# A minibinder against SecB, one mutant at a time

A leucine on a helix of SecB, the protein-export chaperone of Gammaproteobacteria, lies beneath several side chains of a 69-residue minibinder. Nearby, a binder strand pairs with a SecB strand. All structures and effects here are predictions, and no binding measurement enters the account.

Target sequence: MTDTRKDEPASKGNGSGNGTGSRTDTDSDTREFLLQQIYVKDFSFEVPNAPAIFASDQNPEPDVSLNISSSHRALGNDHYEVVLELTINARLGDRTMFLLEIQQAGVFAIHGCSDDELRRLLGIHCPTTLFPYAREAISSAVSRGGFPPLVLQPINFESLYLQAQATAAAQA

Starting binder: MTLYIIELDEDEGYILRLPDGSEKYFETLEEVEEYVKENYPDAPYVILTPDGRLNIFFPPSRLKEFFKL

The two are predicted to dock like this:
Amino acid sequence: MTDTRKDEPASKGNGSGNGTGSRTDTDSDTREFLLQQIYVKDFSFEVPNAPAIFASDQNPEPDVSLNISSSHRALGNDHYEVVLELTINARLGDRTMFLLEIQQAGVFAIHGCSDDELRRLLGIHCPTTLFPYAREAISSAVSRGGFPPLVLQPINFESLYLQAQATAAAQA
Amino acid sequence: MTLYIIELDEDEGYILRLPDGSEKYFETLEEVEEYVKENYPDAPYVILTPDGRLNIFFPPSRLKEFFKL
Repeated sequence: MTDTRKDEPASKGNGSGNGTGSRTDTDSDTREFLLQQIYVKDFSFEVPNAPAIFASDQNPEPDVSLNISSSHRALGNDHYEVVLELTINARLGDRTMFLLEIQQAGVFAIHGCSDDELRRLLGIHCPTTLFPYAREAISSAVSRGGFPPLVLQPINFESLYLQAQATAAAQA
Repeated sequence: MTLYIIELDEDEGYILRLPDGSEKYFETLEEVEEYVKENYPDAPYVILTPDGRLNIFFPPSRLKEFFKL
């Protein structure tokens, strides 16, 4: 196969897809940021106190706690697996309503970036790209568990990342 | 308001940046999480790991606030 893709990334329908960026070919390196694959790497959903939990008095009101963790690993050839892990624990007092764990993953091709640009893409843009897919999967699963849909609020990964980095720099 | 916690290298502990700009040191994750839960029970918090990853914790909030209305 010839190197026919210098100016023809398959995803160059600018504005057309998640993780798709415009290409420039102004130097020897072609910058790109592409979502190559998206998948759920692990998923568990449990309603341990069904069916009794459905008849329970909801006083006090139910609550939900959420943990979010992101990680990545290099796959070679400027490809990275990014995993956004969410853990949701919904409770009615001391009783569990449901437990949900999901590893929302994607493979990103990230080419032509400095080390600093790469860290920001992996820490901000990749989680931002993956989060809506995890949100949908969570809402769907909770509905299938017999509860009203859970719709997670938007999360500003950029703000959290930049503030965390600023905090760490002040420590140094 | 979101609180930020810096996990130190080599299991050297955790530094919590407080809203007034001061800092508190804790030896373990459990200690800093307990402090936050006792003193800032409604605040989300973020732990920055030494390798630059974020762990984000949202405290319990009423389930009905997540329903699509």

That leucine is SecB's Leu160. Every mutant alters the binder, building on the best design so far, which is initially the starting design.

## p.Leu54Val

Binder Leu54, on the pairing strand, packs against SecB's Leu160 and Tyr161. Predicted affinity following p.Leu54Val turns out much lower. No reliable pose emerges; valine may be too short to reach the helix.

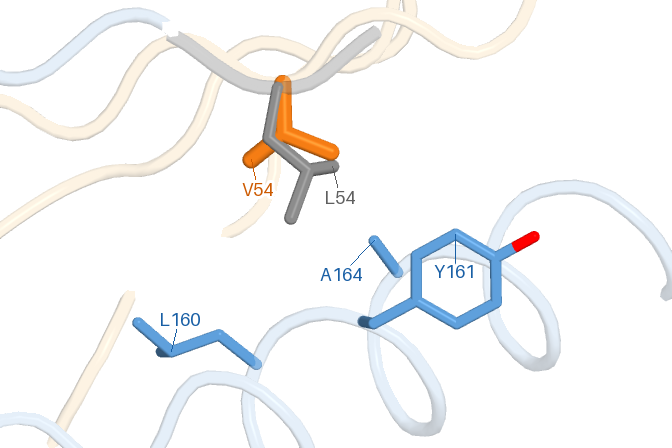
Overlaid on the earlier pose, p.Leu54Val (old side chain gray, new orange) appears beside SecB's Leu160, Tyr161 and Ala164 (blue). These views use one predicted model apiece and draw its polar contacts as dashes; the text counts only contacts that most of the models share.

## p.Phe58Met and p.Lys64Arg

Binder Phe58, on the same strand, contacts SecB's Leu66 and Ile155, while loop residue Lys64 grazes SecB's Glu61. Carrying both replacements, the modelled complex appears less stable. Arg64 gains a salt bridge to SecB's Asp63, but Met58 loses Ile155. The lost packing may outweigh the new bridge, though neither replacement is tested separately.

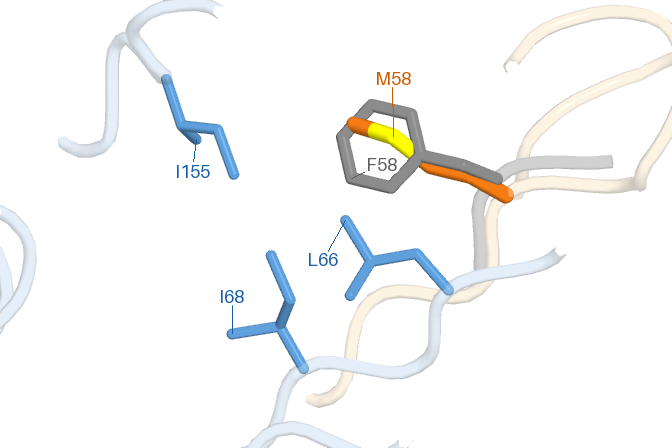
Replacement p.Phe58Met with SecB's Leu66, Ile68 and Ile155.

## p.Leu54Phe and p.Pro60Lys

Binder Leu54 rests on the target helix, and loop residue Pro60 on SecB's Asp63 and Ser65. This mutant is expected to bind much less tightly. The pose shifts: Phe54 keeps Leu160 but loses Tyr161, and Lys60 forms a salt bridge with Asp63. The ring may fit poorly, although either change could be responsible.

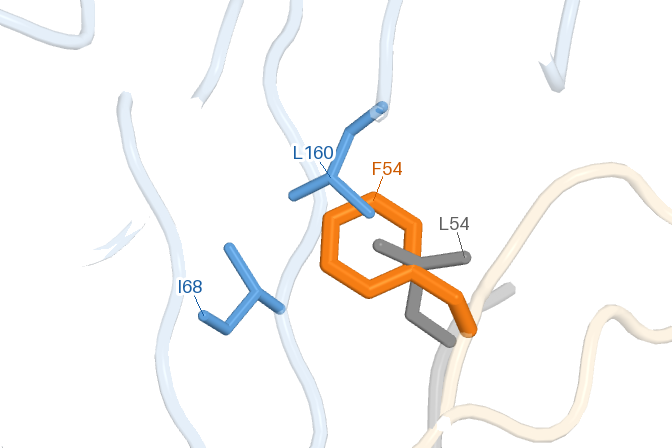
Replacement p.Leu54Phe with SecB's Ile68 and Leu160, the old binder overlaid on the new pose.

## p.Tyr4Phe

Binder Tyr4, on the first strand, covers SecB's Leu160, Gln163, Ala164 and Thr167. In predicted standing, p.Tyr4Phe roughly matches the best design so far. Phenylalanine keeps these contacts, suggesting the hydroxyl is dispensable.

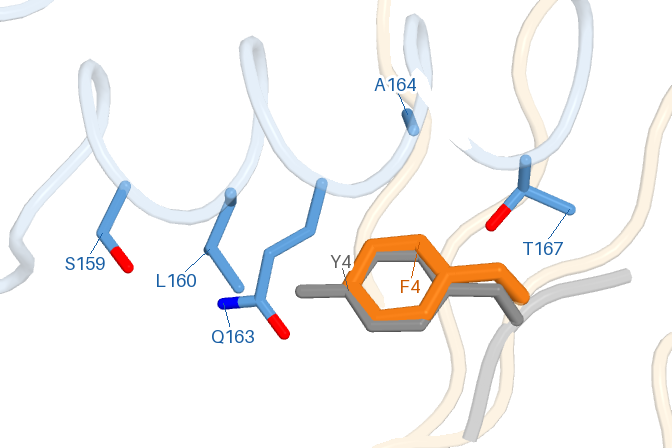
Replacement p.Tyr4Phe with SecB's Leu160, Gln163, Ala164 and Thr167.

## p.Pro59Asp and p.Arg62Lys

In the binder's terminal loop, Pro59 brushes SecB's Val64, and Arg62 forms a salt bridge with SecB's Glu61. Computed affinity following these replacements turns out far lower. No dependable pose is found. Removing proline might loosen the loop, but the effects cannot be separated.

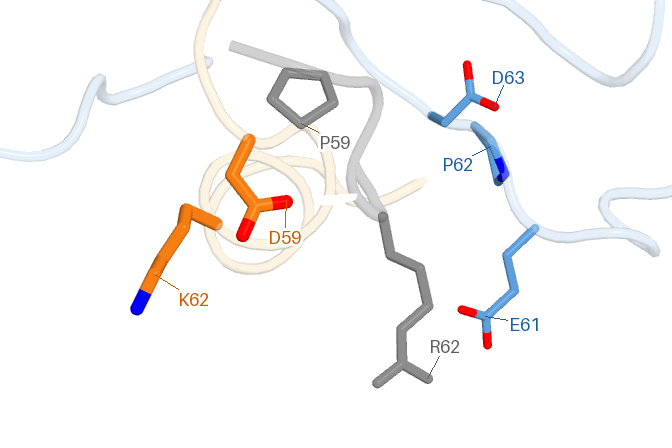
Replacements p.Pro59Asp and p.Arg62Lys, overlaid on the earlier pose, with SecB's Glu61, Pro62 and Asp63.

## p.Arg53Gln

Binder Arg53, at the start of the pairing strand, leans on SecB's Ser71. Carrying p.Arg53Gln, the modelled complex appears about as stable as before. Glutamine hydrogen-bonds to SecB's Ser70 and His72, so added bonds need not bring an advantage.

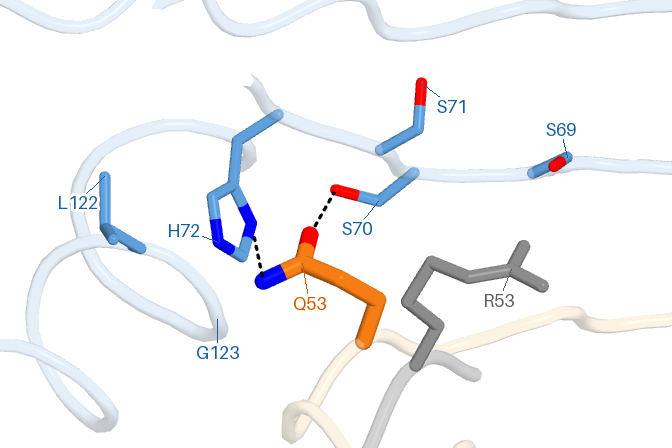
Replacement p.Arg53Gln with SecB's Ser70, Ser71 and His72.

## p.Leu54Pro

Proline now replaces the binder leucine touching SecB's Leu160 and Tyr161. Taken alone, this change is predicted to weaken binding greatly. No credible pose results. Proline lacks both leucine's reach and a backbone NH, probably harming packing and strand geometry together.

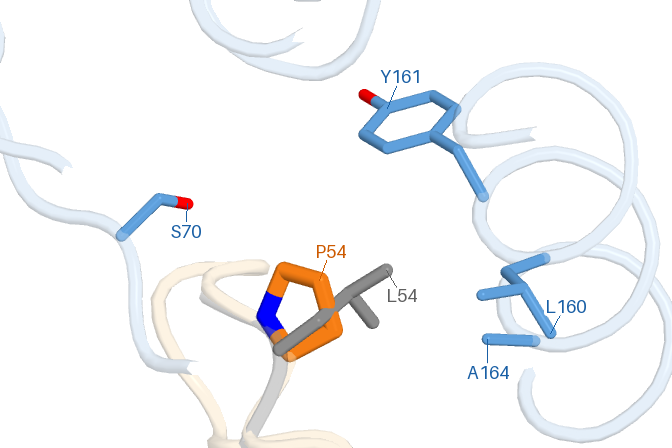
Replacement p.Leu54Pro, overlaid on the earlier pose, with SecB's Ser70, Leu160 and Tyr161.

## p.Arg53Asn

Asparagine replaces the binder arginine resting on SecB's Ser71. In predicted standing, this mutant outperforms the best design so far and is carried forward. Asn53 hydrogen-bonds to SecB's Ser70 and His72. Binder Val46 and Leu48 also gain packing on SecB's Leu160 and Tyr161, respectively, and the backbone of binder Pro50 bonds to SecB's Arg119. Since glutamine bonds to the same partners, the advantage may come from a shorter side chain letting the binder settle closer.

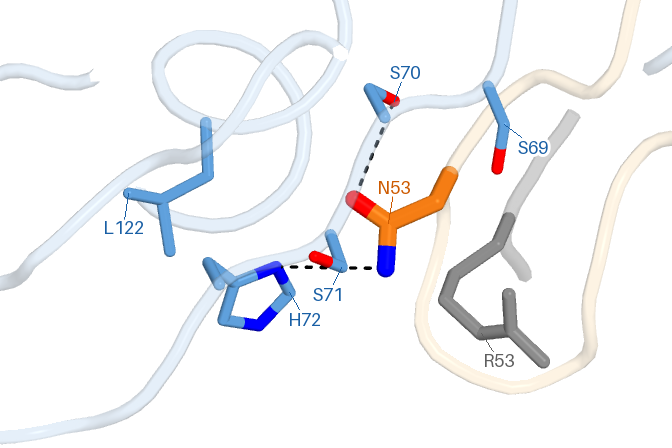
Replacement p.Arg53Asn with SecB's Ser70, Ser71 and His72.

## p.Pro60Leu and p.Arg62Gln

Binder Pro60 contacts SecB's Asp63 and Ser65, and Arg62 pairs with SecB's Glu61. Predicted affinity following both replacements turns out much lower. Leu60 adds contact with SecB's Val64, but Gln62 has no lasting partner, and binder Phe66 leaves SecB's Val64, Leu150 and Leu152. The pair apparently disturbs the loop.

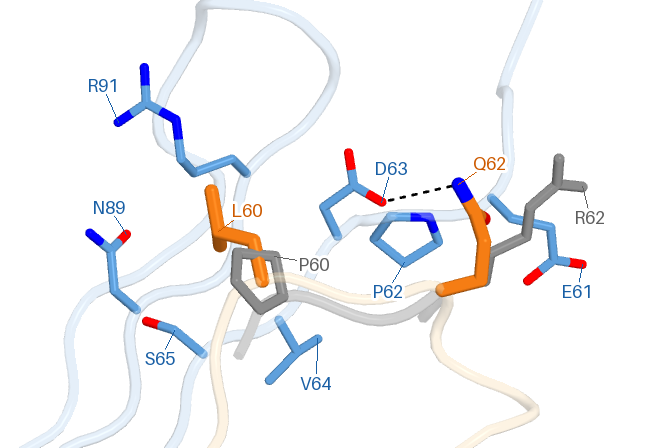
Replacements p.Pro60Leu and p.Arg62Gln with SecB's Glu61, Asp63, Val64 and Ser65.

## p.Tyr4Arg

Binder Tyr4 now covers SecB's Leu160, Gln163 and Ala164. Carrying p.Tyr4Arg, the modelled complex appears far less stable. Arginine hydrogen-bonds to SecB's Thr167 and the Gln163 backbone but abandons Leu160 and Ala164. Binder Val46 also loses Leu160. Polar bonds seem a poor exchange for a ring over this nonpolar patch.

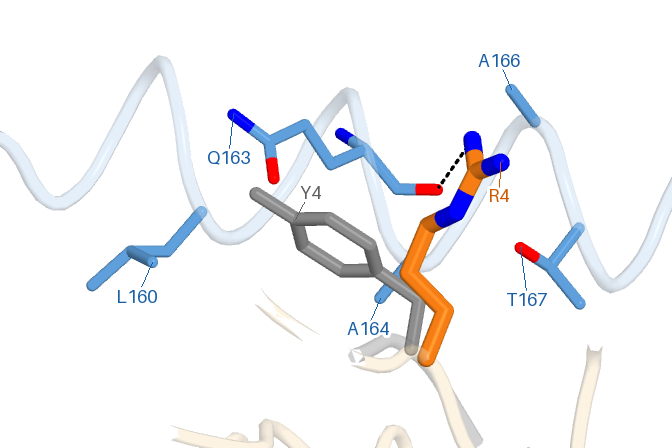
Replacement p.Tyr4Arg with SecB's Leu160, Gln163, Ala164 and Thr167.

## p.Ile56Tyr

Binder Ile56, midway along the pairing strand, nestles against SecB's Ile68, Phe157 and Leu160. Taken alone, p.Ile56Tyr is expected to make binding much weaker. No trustworthy pose remains; tyrosine is probably too bulky and polar for this hydrophobic pocket.

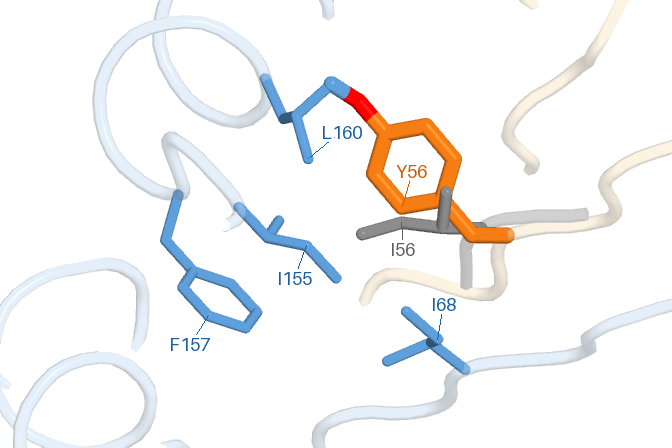
Replacement p.Ile56Tyr with SecB's Ile68, Phe157 and Leu160.

## p.Phe58Arg and p.Phe66Leu

Binder Phe58 touches SecB's Leu66 and Ile155, while loop residue Phe66 packs against SecB's Val64, Leu150 and Leu152. In predicted standing, this mutant falls far below the best design so far. Arg58, like methionine, loses Ile155, and the binder's Leu66 retains only Val64. Reduced hydrophobic packing is a plausible cause, though each replacement's share is unknown.

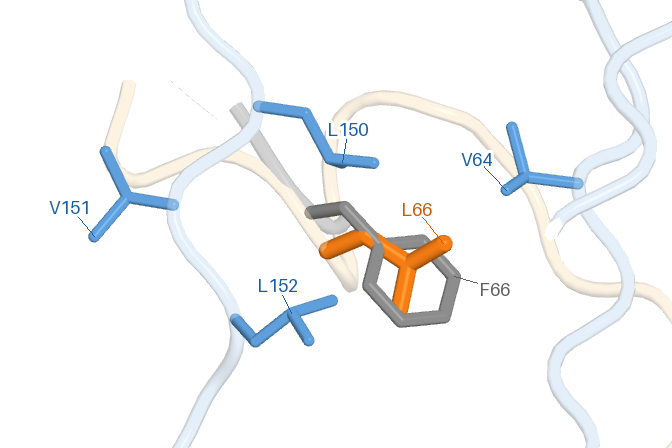
Replacement p.Phe66Leu with SecB's Val64, Leu150 and Leu152.

## p.Ile6Lys and p.Phe57Asn

Binder Ile6, on the first strand, contacts SecB's Thr167 and Ala168, while Phe57, on the pairing strand, lies against SecB's Asn67. Predicted affinity following these replacements turns out higher, and both are carried forward alongside Asn53. Lys6 hydrogen-bonds to the backbone of SecB's Gln165 and Thr167, and Asn57 to Asn67. Binder Ile15 and Arg17 also gain contacts around the helix end, although Asn53 loses its Ser70 bond. Lysine may suit exposed carbonyls where a helix finishes, and asparagine a polar neighbour, but neither can be credited alone.

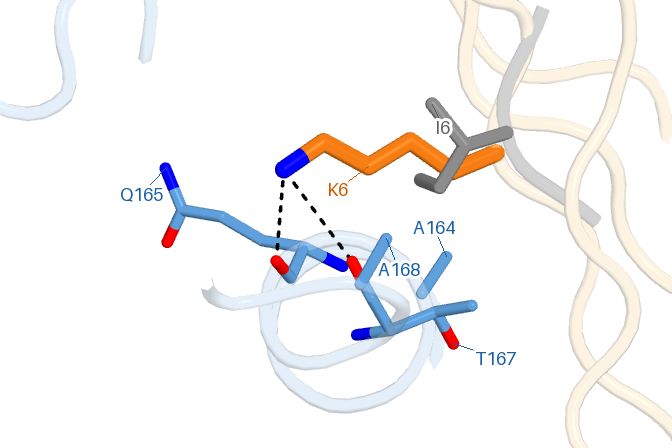
Replacement p.Ile6Lys with SecB's Gln165, Thr167 and Ala168.

## p.Glu23Val

Binder Glu23, on the third strand, hydrogen-bonds to the backbone of SecB's Ala168. Carrying p.Glu23Val, the modelled complex appears about equally stable. Valine merely grazes SecB's Ala170, so the peripheral bond seems to contribute little.

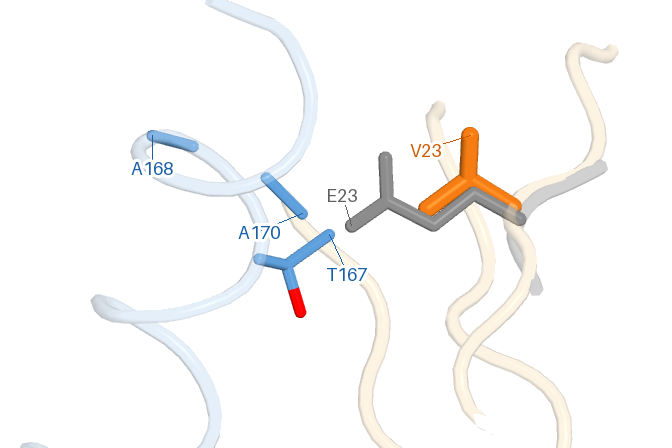
Replacement p.Glu23Val with SecB's Thr167, Ala168 and Ala170.

## p.Glu23Val and p.Phe66Tyr

Binder Glu23 bonds to SecB's Ala168, and Phe66 now packs against SecB's Val64 and Leu150. This mutant may well bind about as tightly as the best design so far, by prediction. Val23 has no stable contact, and Tyr66 only skims SecB's Val64, Val151, Leu152 and Gln153. That tolerance cautions against blaming earlier losses on position 66 alone.

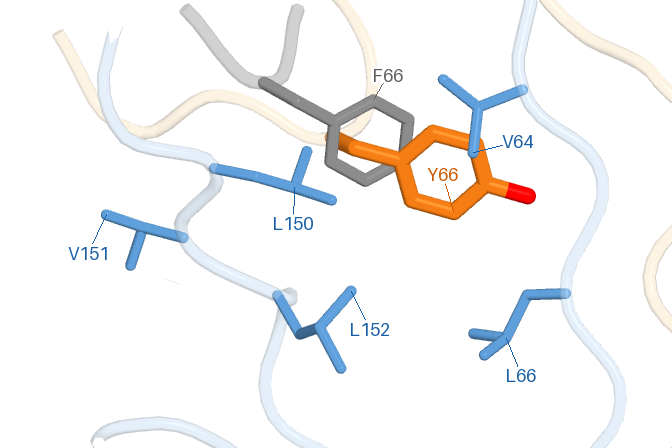
Replacement p.Phe66Tyr with SecB's Val64, Leu150, Val151 and Leu152.

## p.Leu63Phe

Binder Leu63, in the terminal loop, contacts SecB's Pro62, Val64 and Met97. In predicted standing, p.Leu63Phe is about level with the best design so far. Phe63 packs against SecB's Glu61 and Val64, while binder Phe66 and Phe67 change partners. The loop seems able to trade one set of contacts for another.

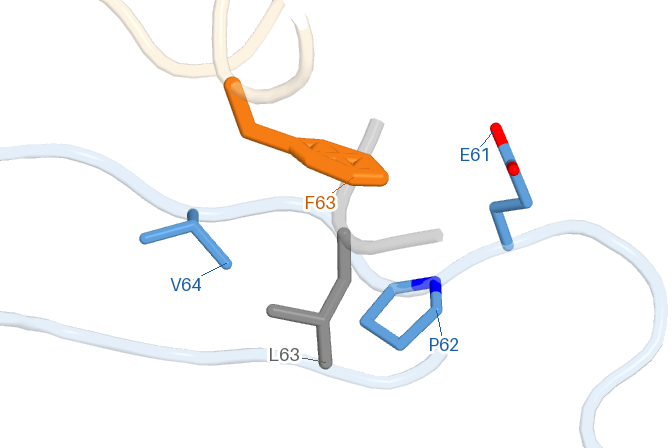
Replacement p.Leu63Phe with SecB's Glu61, Pro62 and Val64, the old binder overlaid on the new pose.

## p.Arg62Ala

Binder Arg62 now only brushes SecB's Glu61, Pro62 and Asp63. Computed affinity following p.Arg62Ala turns out essentially unchanged. Alanine makes no persistent contact, and neighbouring residues rearrange. Arginine looks dispensable here, hinting that the proline replacements mattered in the earlier pairs, although those had different backgrounds.

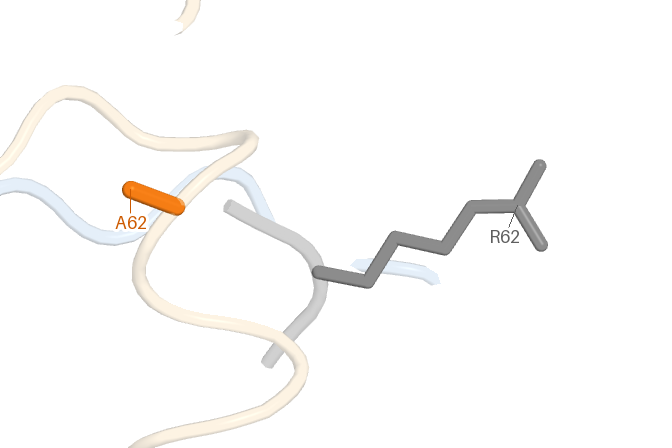
Replacement p.Arg62Ala, the old binder overlaid on the new pose, with no SecB residue close enough to draw.

## p.Tyr25Arg

Binder Tyr25, on the third strand, has no regular target contact. Carrying p.Tyr25Arg, the modelled complex appears about as stable as before. Arginine also stays clear of SecB, which probably explains the indifference.

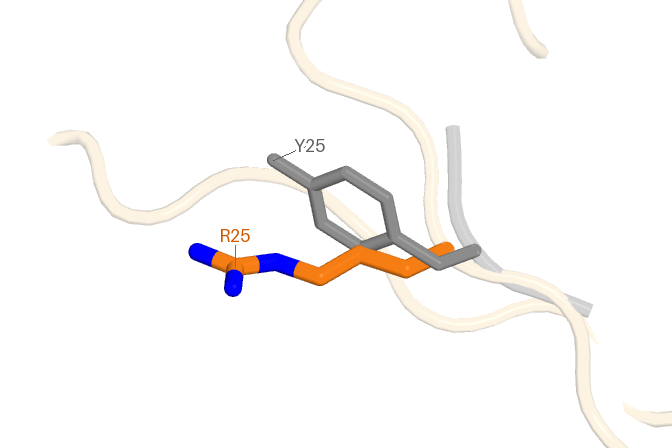
Replacement p.Tyr25Arg, with no SecB residue close enough to draw.

## The final design

The best design overall carries p.Ile6Lys, p.Arg53Asn and p.Phe57Asn. It is predicted to bind far better than the starting design, with a confidently modelled interface.

Final binder: MTLYIKELDEDEGYILRLPDGSEKYFETLEEVEEYVKENYPDAPYVILTPDGNLNINFPPSRLKEFFKL

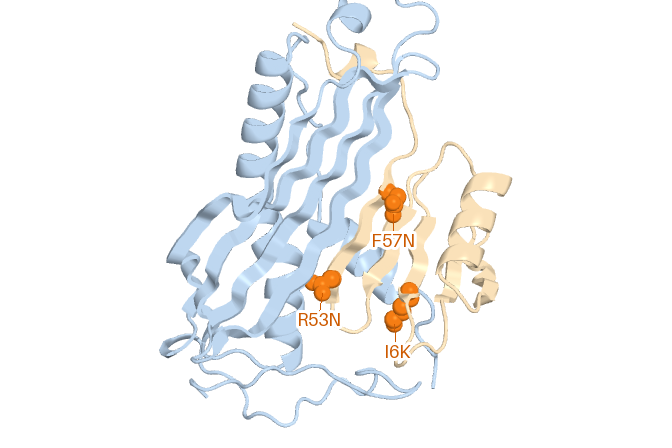
The final complex, with SecB pale blue, the binder pale orange and the changed side chains as orange spheres.

## What SecB wants from a binder

The predictions favor a strand that pairs with SecB's Leu66, Ile68 and Ser70 and presents well-fitted hydrophobic side chains. On the binder, that means leucine at 54 against the target's Leu160 and Tyr161, isoleucine at 56 beside Phe157, and probably phenylalanine at 58 reaching Ile155. Binder position 4 favors an aromatic ring, tyrosine or phenylalanine, over Leu160 and Ala164.

Around this core, the predictions favor polar residues: asparagine at 53 beside SecB's His72 and, as a pair, lysine at 6 by the helix end with asparagine at 57 facing SecB's Asn67. Binder positions 23, 25, 62, 63 and 66 each tolerate at least one replacement.

The predictions argue against valine or proline at 54, tyrosine at 56 and arginine at 4. They also suggest keeping the prolines at 59 and 60, though these change only alongside other residues. Above all, they disfavor giving up core packing for a new hydrogen bond or salt bridge.